# Designing an antibody Fv against a bacterial FeoA-like protein

The target was a bacterial ferrous iron transporter FeoA-like domain-containing protein: MNLLEAEEGKEYIVKEILTDDEELNAFLFSLGCYSGEPITVISHLKGGCVVSIKDGRYNMDTDLAKAISI

The starting Fv, with its heavy chain (HC) and light chain (LC) each numbered sequentially, was: VH: QVELVQSGAEVKKPGESLKISCKGSGYSPTSLYIGWVRQAPGKGLEWMGEIDIKHGDTEYSPSFQGQVTISADKSISTAYLQWSSLKASDTAMYYCARVFIALLLLDYWGQGTLVTVSS VL: DIALTQPASVSGSPGQSITISCTGTSSALGNWATLSWYQQHPGKAPKLMIYEVTKRASGVSNRFSGSKSGNTASLTISGLQAEDEADYYCSSADLFTRDIVFGGGTKLTVL

Computed backbone of the complex, before any changes:
């Protein structure tokens, strides 16, 4: 399943990130968002979701949220 | 790296229509958000809104909703800002910028398009 | 609505340190994780200087630093130089609405 299917407020473990975007991959890695790391969807939005990674909050558009397997 | 090139300066009269452009290059497949920022002469920066070029979805600042049209042509990686009837108060510098959507910050900017609306 | 308040102007002498404040209203309080600072020289496009309150953009001198305390973010410029004379804008964004707000801008004069 992916982040769009996640229950709000529930902590999941990232399984893998399936995007070819090198900029986004480097950004996510810099946040500590990679396989085996916790992630929580704070709110589902019309264009994706807001997520919590460690103590940070980030906007994930629909395409990126689909690429993050949990 | 991302580069944004805007269309040239415009001199218009009140009541005329106008469409200005912002062409991007160096974009990754998933990084196609362009925003527009207005700066009236001697004034500060004002956020106007953004477009997801890939999907055509727009978000307008409440202050500019219904005042302008933001659109895109994804086949040429170009965003547009459009007025149906210009006013003298539309005289300003207009910048486009790449929106890094995860943090909603403007990390690459175009050179600006000066729009002058006068009789 | 969201509002960010900056002083209209600040000044300093070469070699000094100065601080530019950016105070958020209650409607802006939840968005400090997206707080950024932009520099704009006359006739030029703005340039991203600081993001996520404290992080320097690529190529930005370590003389520029950002911080926050309560509802106020600060941009500090140490070792002030003539080329630092510019307008500075803070910016905040609401991650839930994707709306972006600029402060009113601060003109820095180097005397």
């Amino acid at each position: 399943m992916n982040l769009l299917e996640a229950e709000e407020g529930k902590e999941y473990i990232v399984k893998e990130i399936l995007t070819d975007d090198e900029e986004l991959n480097a950004f996510l890695f810099s946040l500590g968002c990679y396989s085996g790391e916790p992630i929580t969807v704070i709110s589902h939005l019309k264009g994706g979701c807001v997520v919590s990674i460690k103590d940070g909050r980030y906007n994930m558009d629909t395409d990126l949220a689909k690429a993050i397997s949990i | 790296q991302v580069e944004l090139v805007q269309s040239g300066a415009e001199v218009k009269k009140p009541g005329e229509s106008l469409k200005i452009s912002c062409k991007g290059s160096g974009y990754s497949p998933t990084s196609l958000y362009i925003g527009w920022v207005r700066q009236a002469p001697g004034k500060g920066l004002e956020w106007m809104g953004e477009i997801d070029i890939k999907h055509g979805d727009t978000e307008y600042s409440p202050s500019f909703q219904g005042q302008v049209t933001i659109s895109a042509d994804k086949s040429i990686s170009t965003a547009y800002l459009q007025w149906s009837s210009l006013k003298a108060s539309d005289t300003a510098m207009y910048y486009c910028a790449r929106v890094f959507i995860a943090l909603l910050l403007l990390d690459y900017w175009g050179q600006g398009t000066l729009v002058t609306v006068s009789s | 609505d969201i509002a960010l308040t900056q002083p209209a102007s600040v000044s300093g002498s070469p070699g000094q340190s100065i601080t530019i404040s950016c105070t958020g209203t209650s409607s802006a309080l939840g968005n400090w994780a997206t707080l950024s600072w932009y520099q704009q020289h006359p006739g030029k496009a703005p340039k991203l200087m600081i993001y996520e309150v404290t992080k320097r953009a690529s190529g930005v001198s370590n003389r520029f630093s950002g911080s926050k305390s309560g509802n106020t973010a600060s941009l500090t410029i140490s070792g002030l130089q003539a080329e630092d004379e510019a307008d500075y804008y803070c910016s905040s964004a609401d991650l839930f609405t994707r709306d972006i707000v600029f402060g009113g801008g601060t003109k820095l004069t180097v005397l």

All structures and outcomes here are computed predictions that have not been tested experimentally.

1. HC K54N, in CDR-H2, was predicted to be detrimental to binding relative to the starting sequence. The lysine had formed a salt bridge with target D63, whereas the shorter, neutral asparagine found no lasting partner. Losing that charge pair probably explained the result, and the starting design remained the parent sequence.

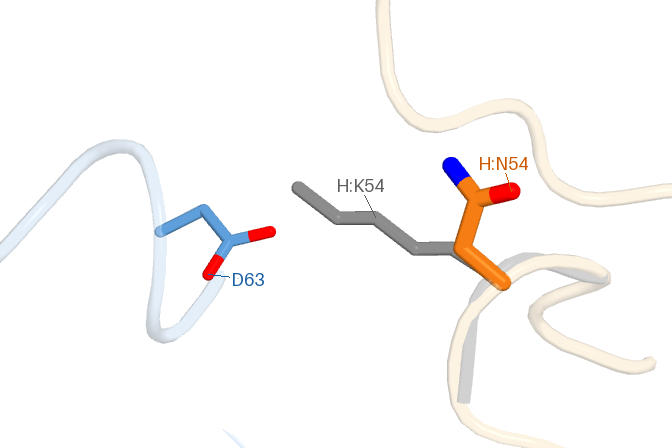
HC K54N and target D63, with the old side chain in gray, the new one in orange and the target in blue. Here and below, any dashes link polar atoms that lie close in one sampled model; the discussion ignores those that don't recur across predictions.

2. With HC R98K in CDR-H3 and LC R98L in CDR-L3 made together, recognition of the target was expected to deteriorate. Although still positive, HC K98 did not keep the arginine's salt bridge to target E23. LC R98 had hydrogen-bonded to target N59 and the backbone of G47, while leucine only grazed N59. Either loss could have been responsible, and neither substitution was kept.

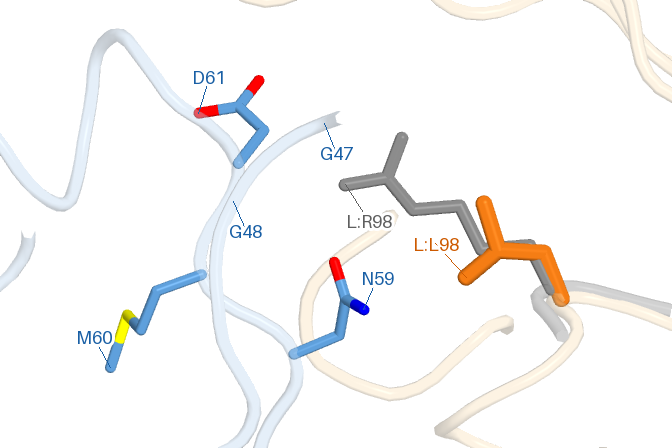
LC R98L with target G47, G48, N59, M60 and D61.

3. LC E52V, applied to CDR-L2, yielded a looser predicted binder and was dropped. The glutamate had only brushed target Y58. Valine made no steady contact, and LC A33 settled against Y58 instead. These small changes did not readily explain the decline.

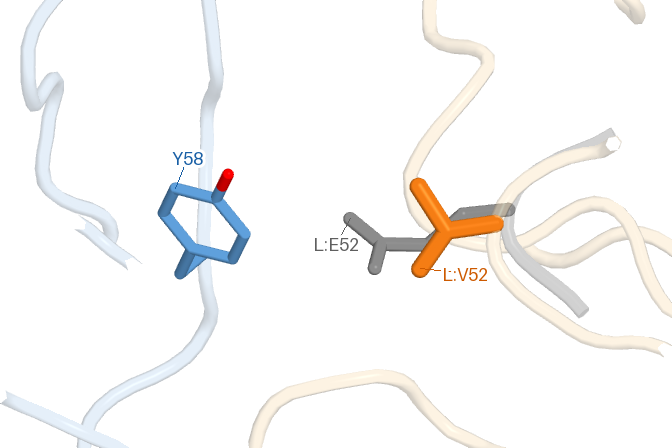
LC E52V beside target Y58.

4. The modelled interface after HC R98S was plausibly less stable, so the parent sequence stood. Serine, short and uncharged, could not replace the salt bridge to target E23. HC F100 also lost its packing against E23, and HC T30 its hydrogen bond to target D21. HC D107 no longer sat near the like charge of E23, but any relief this brought apparently fell short of the losses.

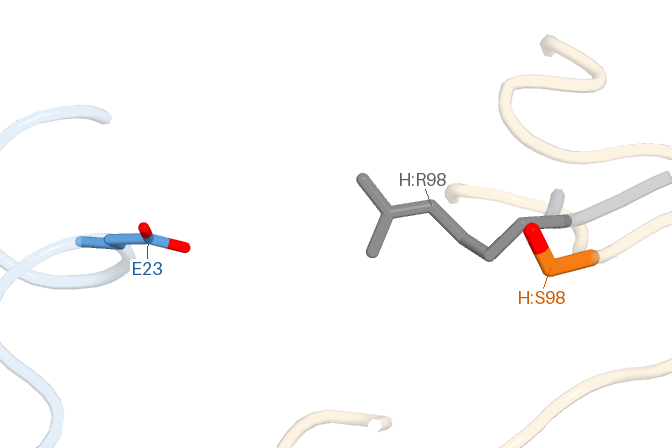
HC R98S with target E23.

5. Basically, HC A102L in CDR-H3 pushed predicted binding upward. Alanine had rested against target F27 and shared a backbone-to-backbone hydrogen bond with target N59. Leucine preserved these and reached target M60 and L64 as well, suggesting that it filled hydrophobic space a methyl group had left open. Elsewhere, LC R98 gained packing against N59 and HC F100 lost it against target E23. This variant became the parent sequence.

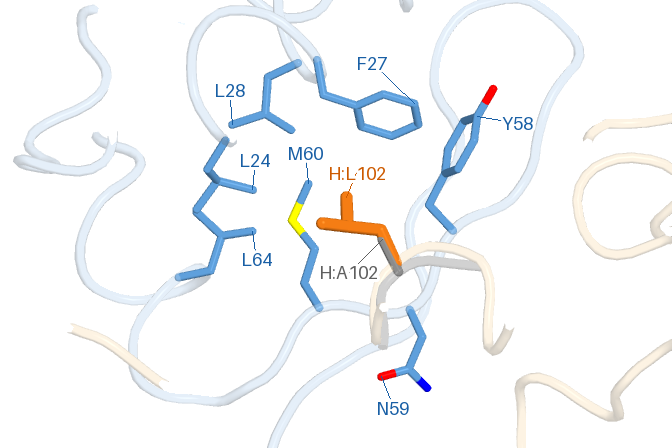
HC A102L among target L24, F27, L28, Y58, N59, M60 and L64.

6. When LC R98E went ahead, the parent sequence remained the better predicted binder. Glutamate still hydrogen-bonded to target N59, but it lacked the arginine's packing there and its bond to the backbone of target G47. Arginine is longer and can donate a hydrogen bond to a backbone carbonyl, which may be why it suited this spot. The leucine of step 2 could not have offered that bond either.

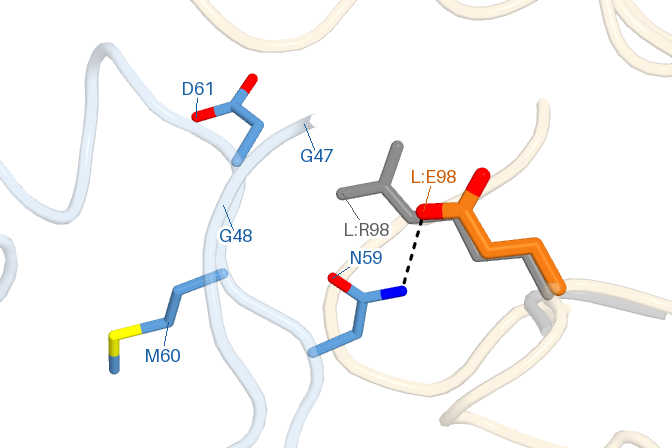
LC R98E with target G47, G48, N59, M60 and D61.

7. HC F100E, in CDR-H3, was predicted to benefit binding relative to the parent sequence and was carried forward. Glutamate lay against target F27, as phenylalanine had, so the visible differences were elsewhere. HC I101 gained packing on target L24 and a backbone hydrogen bond to N59, and HC S28 packed against target D21. In exchange, HC L102 left target L64, HC L103 left F27, and LC L95 lost its backbone bond to N59. Removing the bulky ring may have let the loop settle differently, though these mixed changes offered no clear cause.

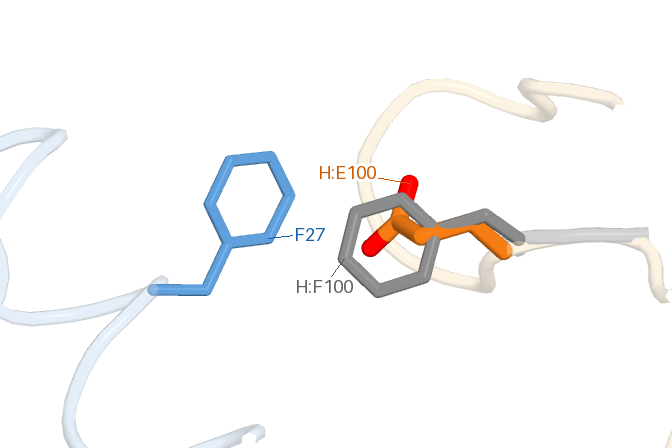
HC F100E next to target F27.

8. With HC S31G in CDR-H1 and HC L102N in CDR-H3, recognition was expected to deteriorate sharply. HC L102 had by now nestled among target L24, F27, L28, L31, Y58 and M60. Asparagine kept the backbone pairing with target N59 and added a hydrogen bond there, but packed only against F27 and Y58. Glycine gave up the serine's faint touch on target D61 and D63, and the binder shifted on the target. A polar amide in an oily site was a plausible cause, though the paired substitutions could not be separated. Both were discarded.

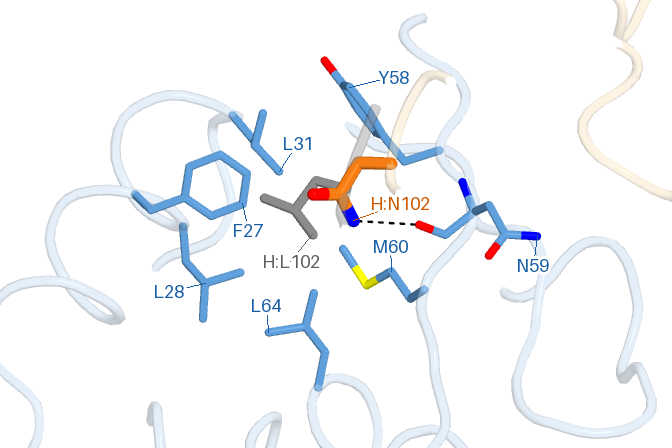
HC L102N among target F27, L28, L31, Y58, N59, M60 and L64.

9. HC L32A in CDR-H1 and LC A33N in CDR-L1, applied together, yielded a tighter predicted binder and a new parent sequence. HC position 32 had no stable contact before or after. LC A33 had none either, but asparagine packed against target G56 and R57 and hydrogen-bonded to the R57 backbone. Meanwhile, HC S31 replaced HC S28 in bonding to target D21, and HC L103 reached target L31. HC I101 lost packing on target L24 and L64, and HC D107 came near the like charge of target E23. The asparagine's contacts offered a tempting explanation, but the gain belonged to the pair.

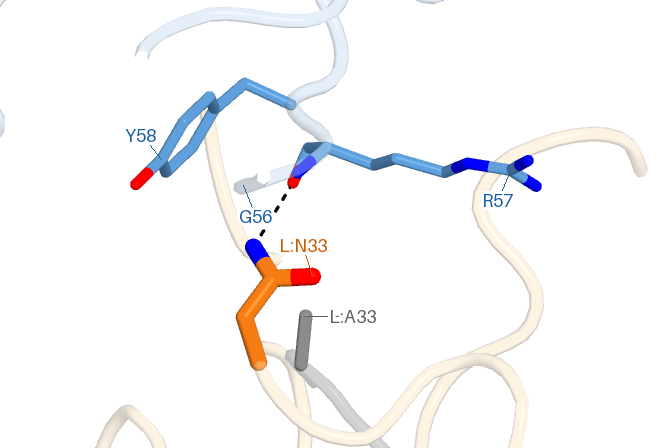
LC A33N with target G56, R57 and Y58.

10. The modelled interface after LC K55A, in CDR-L2, was plausibly as stable as before. The lysine had only skimmed target S30 and L31, and alanine made no steady contact, so the long side chain seemed to contribute little. The parent sequence was left unchanged.

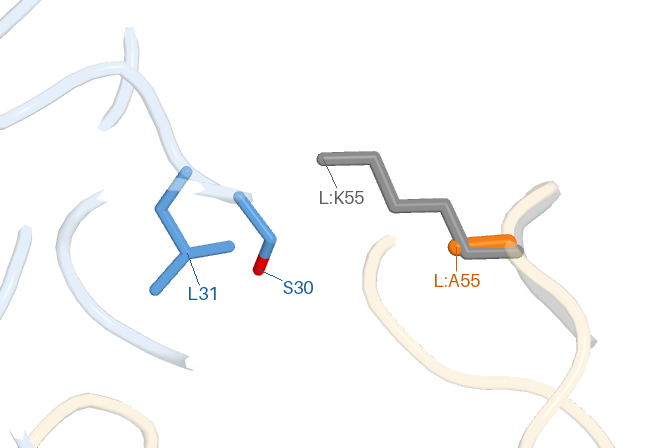
LC K55A with target S30 and L31.

11. HC L102Y pushed predicted binding steeply downward and was rejected. Tyrosine retained the backbone bond to target N59 and packed against F27 and L64, but lost the leucine's contacts with target L24, L28, L31, Y58 and M60. HC S28, T30 and S31 also lost their hold on target D21. The rigid, hydroxyl-tipped ring probably could not fit where leucine had. Together with alanine and asparagine, it suggested a site sensitive to size, shape and polarity.

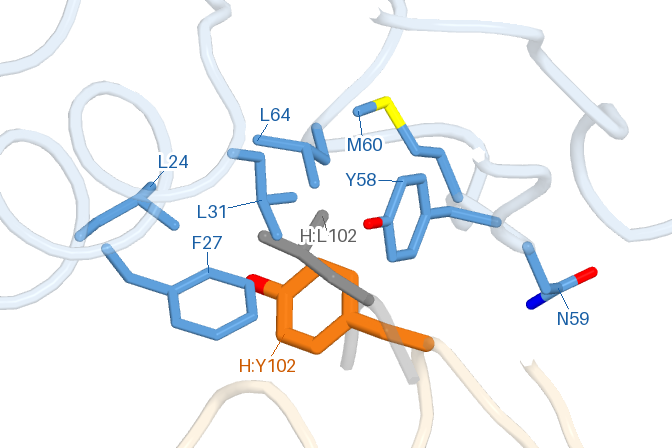
HC L102Y among target L24, F27, L31, Y58, N59, M60 and L64.

12. When HC R98Y went ahead, the parent sequence was computed to be the better binder and was retained. Tyrosine formed no lasting contact in place of the salt bridge to target E23, and the contacts of HC S28, T30 and S31 with target D21 disappeared. Lysine, serine and tyrosine had now each lost this bridge, implying that both the charge and the reach of arginine mattered.

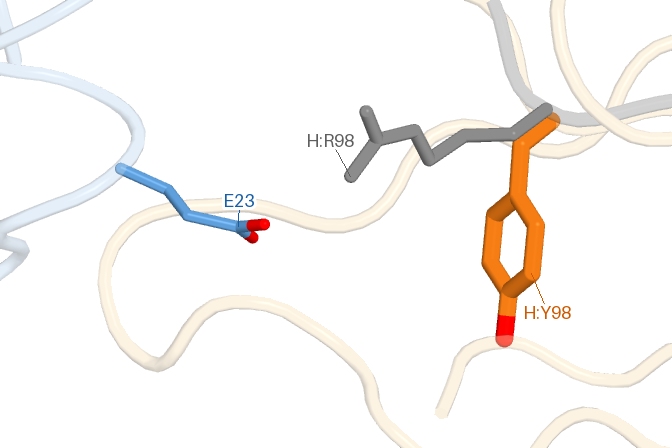
HC R98Y with target E23.

13. HC I101T, in CDR-H3, was predicted to be roughly neutral for binding and was not adopted. Isoleucine had made a backbone hydrogen bond to target N59, which threonine only grazed. HC L102 lost target L24 and HC L103 lost target L31, but LC L95 and LC R98 both gained hydrogen bonds to N59. The gains and losses may simply have cancelled.

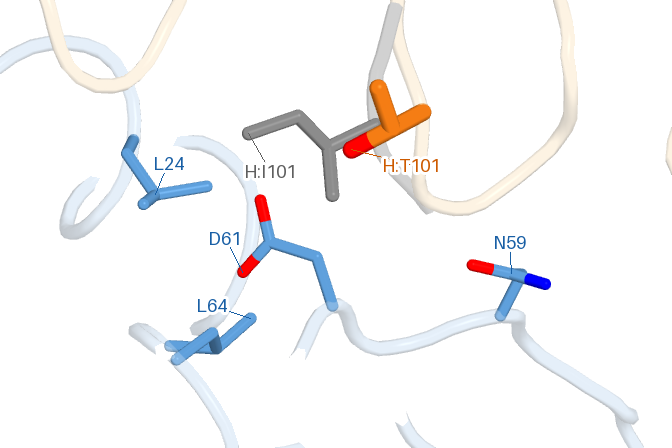
HC I101T with target L24, N59, D61 and L64.

14. With LC L95E in CDR-L3, recognition was expected to deteriorate greatly. Leucine had lain against target V50, R57 and Y58. Glutamate lost Y58 but kept the rest, adding a salt bridge to R57 and a backbone hydrogen bond to target N59. Further off, HC I101 lost its bond to N59 and the contacts around target D21 rearranged. Stripping water from a carboxylate in this partly hydrophobic patch may have cost more than the salt bridge returned.

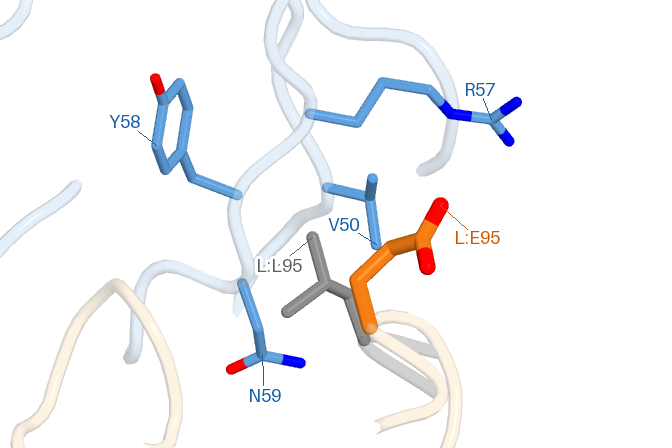
LC L95E with target V50, R57, Y58 and N59.

15. LC E52T yielded a predicted binder about equivalent to the parent sequence, which stayed in place. The glutamate now hydrogen-bonded to and packed against target Y58. Threonine did neither, and LC N33 lost its packing on target R57. Those contacts therefore looked dispensable, and they did not explain why valine had fared worse in the earlier parent sequence of step 3.

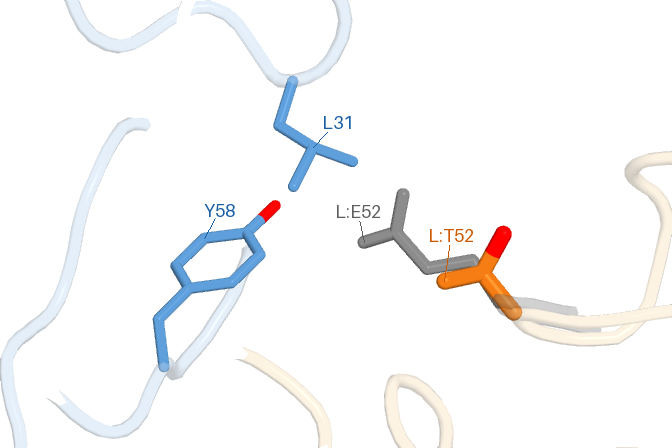
LC E52T with target L31 and Y58.

The best design carried HC L32A, HC F100E, HC A102L and LC A33N. It had a confidently modelled interface and was predicted to bind far better than the start. Its sequence was: VH: QVELVQSGAEVKKPGESLKISCKGSGYSPTSAYIGWVRQAPGKGLEWMGEIDIKHGDTEYSPSFQGQVTISADKSISTAYLQWSSLKASDTAMYYCARVEILLLLLDYWGQGTLVTVSS VL: DIALTQPASVSGSPGQSITISCTGTSSALGNWNTLSWYQQHPGKAPKLMIYEVTKRASGVSNRFSGSKSGNTASLTISGLQAEDEADYYCSSADLFTRDIVFGGGTKLTVL

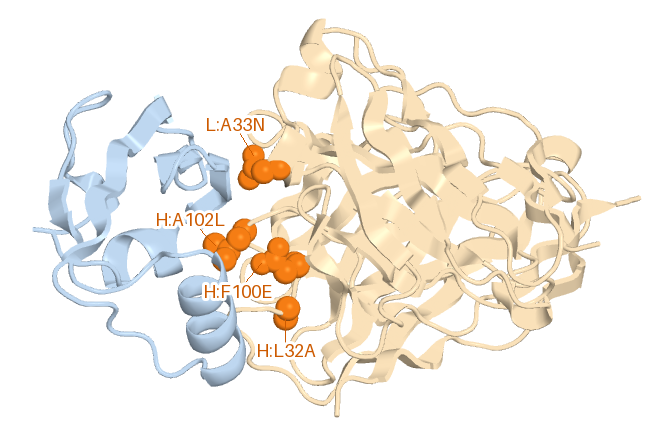
The final complex, with the target in pale blue, the binder in pale orange and the side chains that differ from the start as orange spheres.

Overall, the predictions favored a leucine at HC 102, set among target L24, F27, L28, L31, Y58 and M60 and paired through its backbone with target N59. They also favored leucine at LC 95 against target V50, R57 and Y58. Around these hydrophobic contacts, they preferred arginine at HC 98 for target E23 and lysine at HC 54 for target D63. Glutamate did better than phenylalanine at HC 100, and asparagine at LC 33, bonded to the target R57 backbone, was favored in combination with alanine at HC 32. Arginine was preferred at LC 98, although its contacts did not persist in the final model.

The predictions argued against tyrosine, and probably asparagine, at HC 102, against glutamate at LC 95 even with its new salt bridge, and against breaking the HC charge pairs. They tolerated alanine at LC 55 and threonine at HC 101 or LC 52, but disfavored valine at LC 52.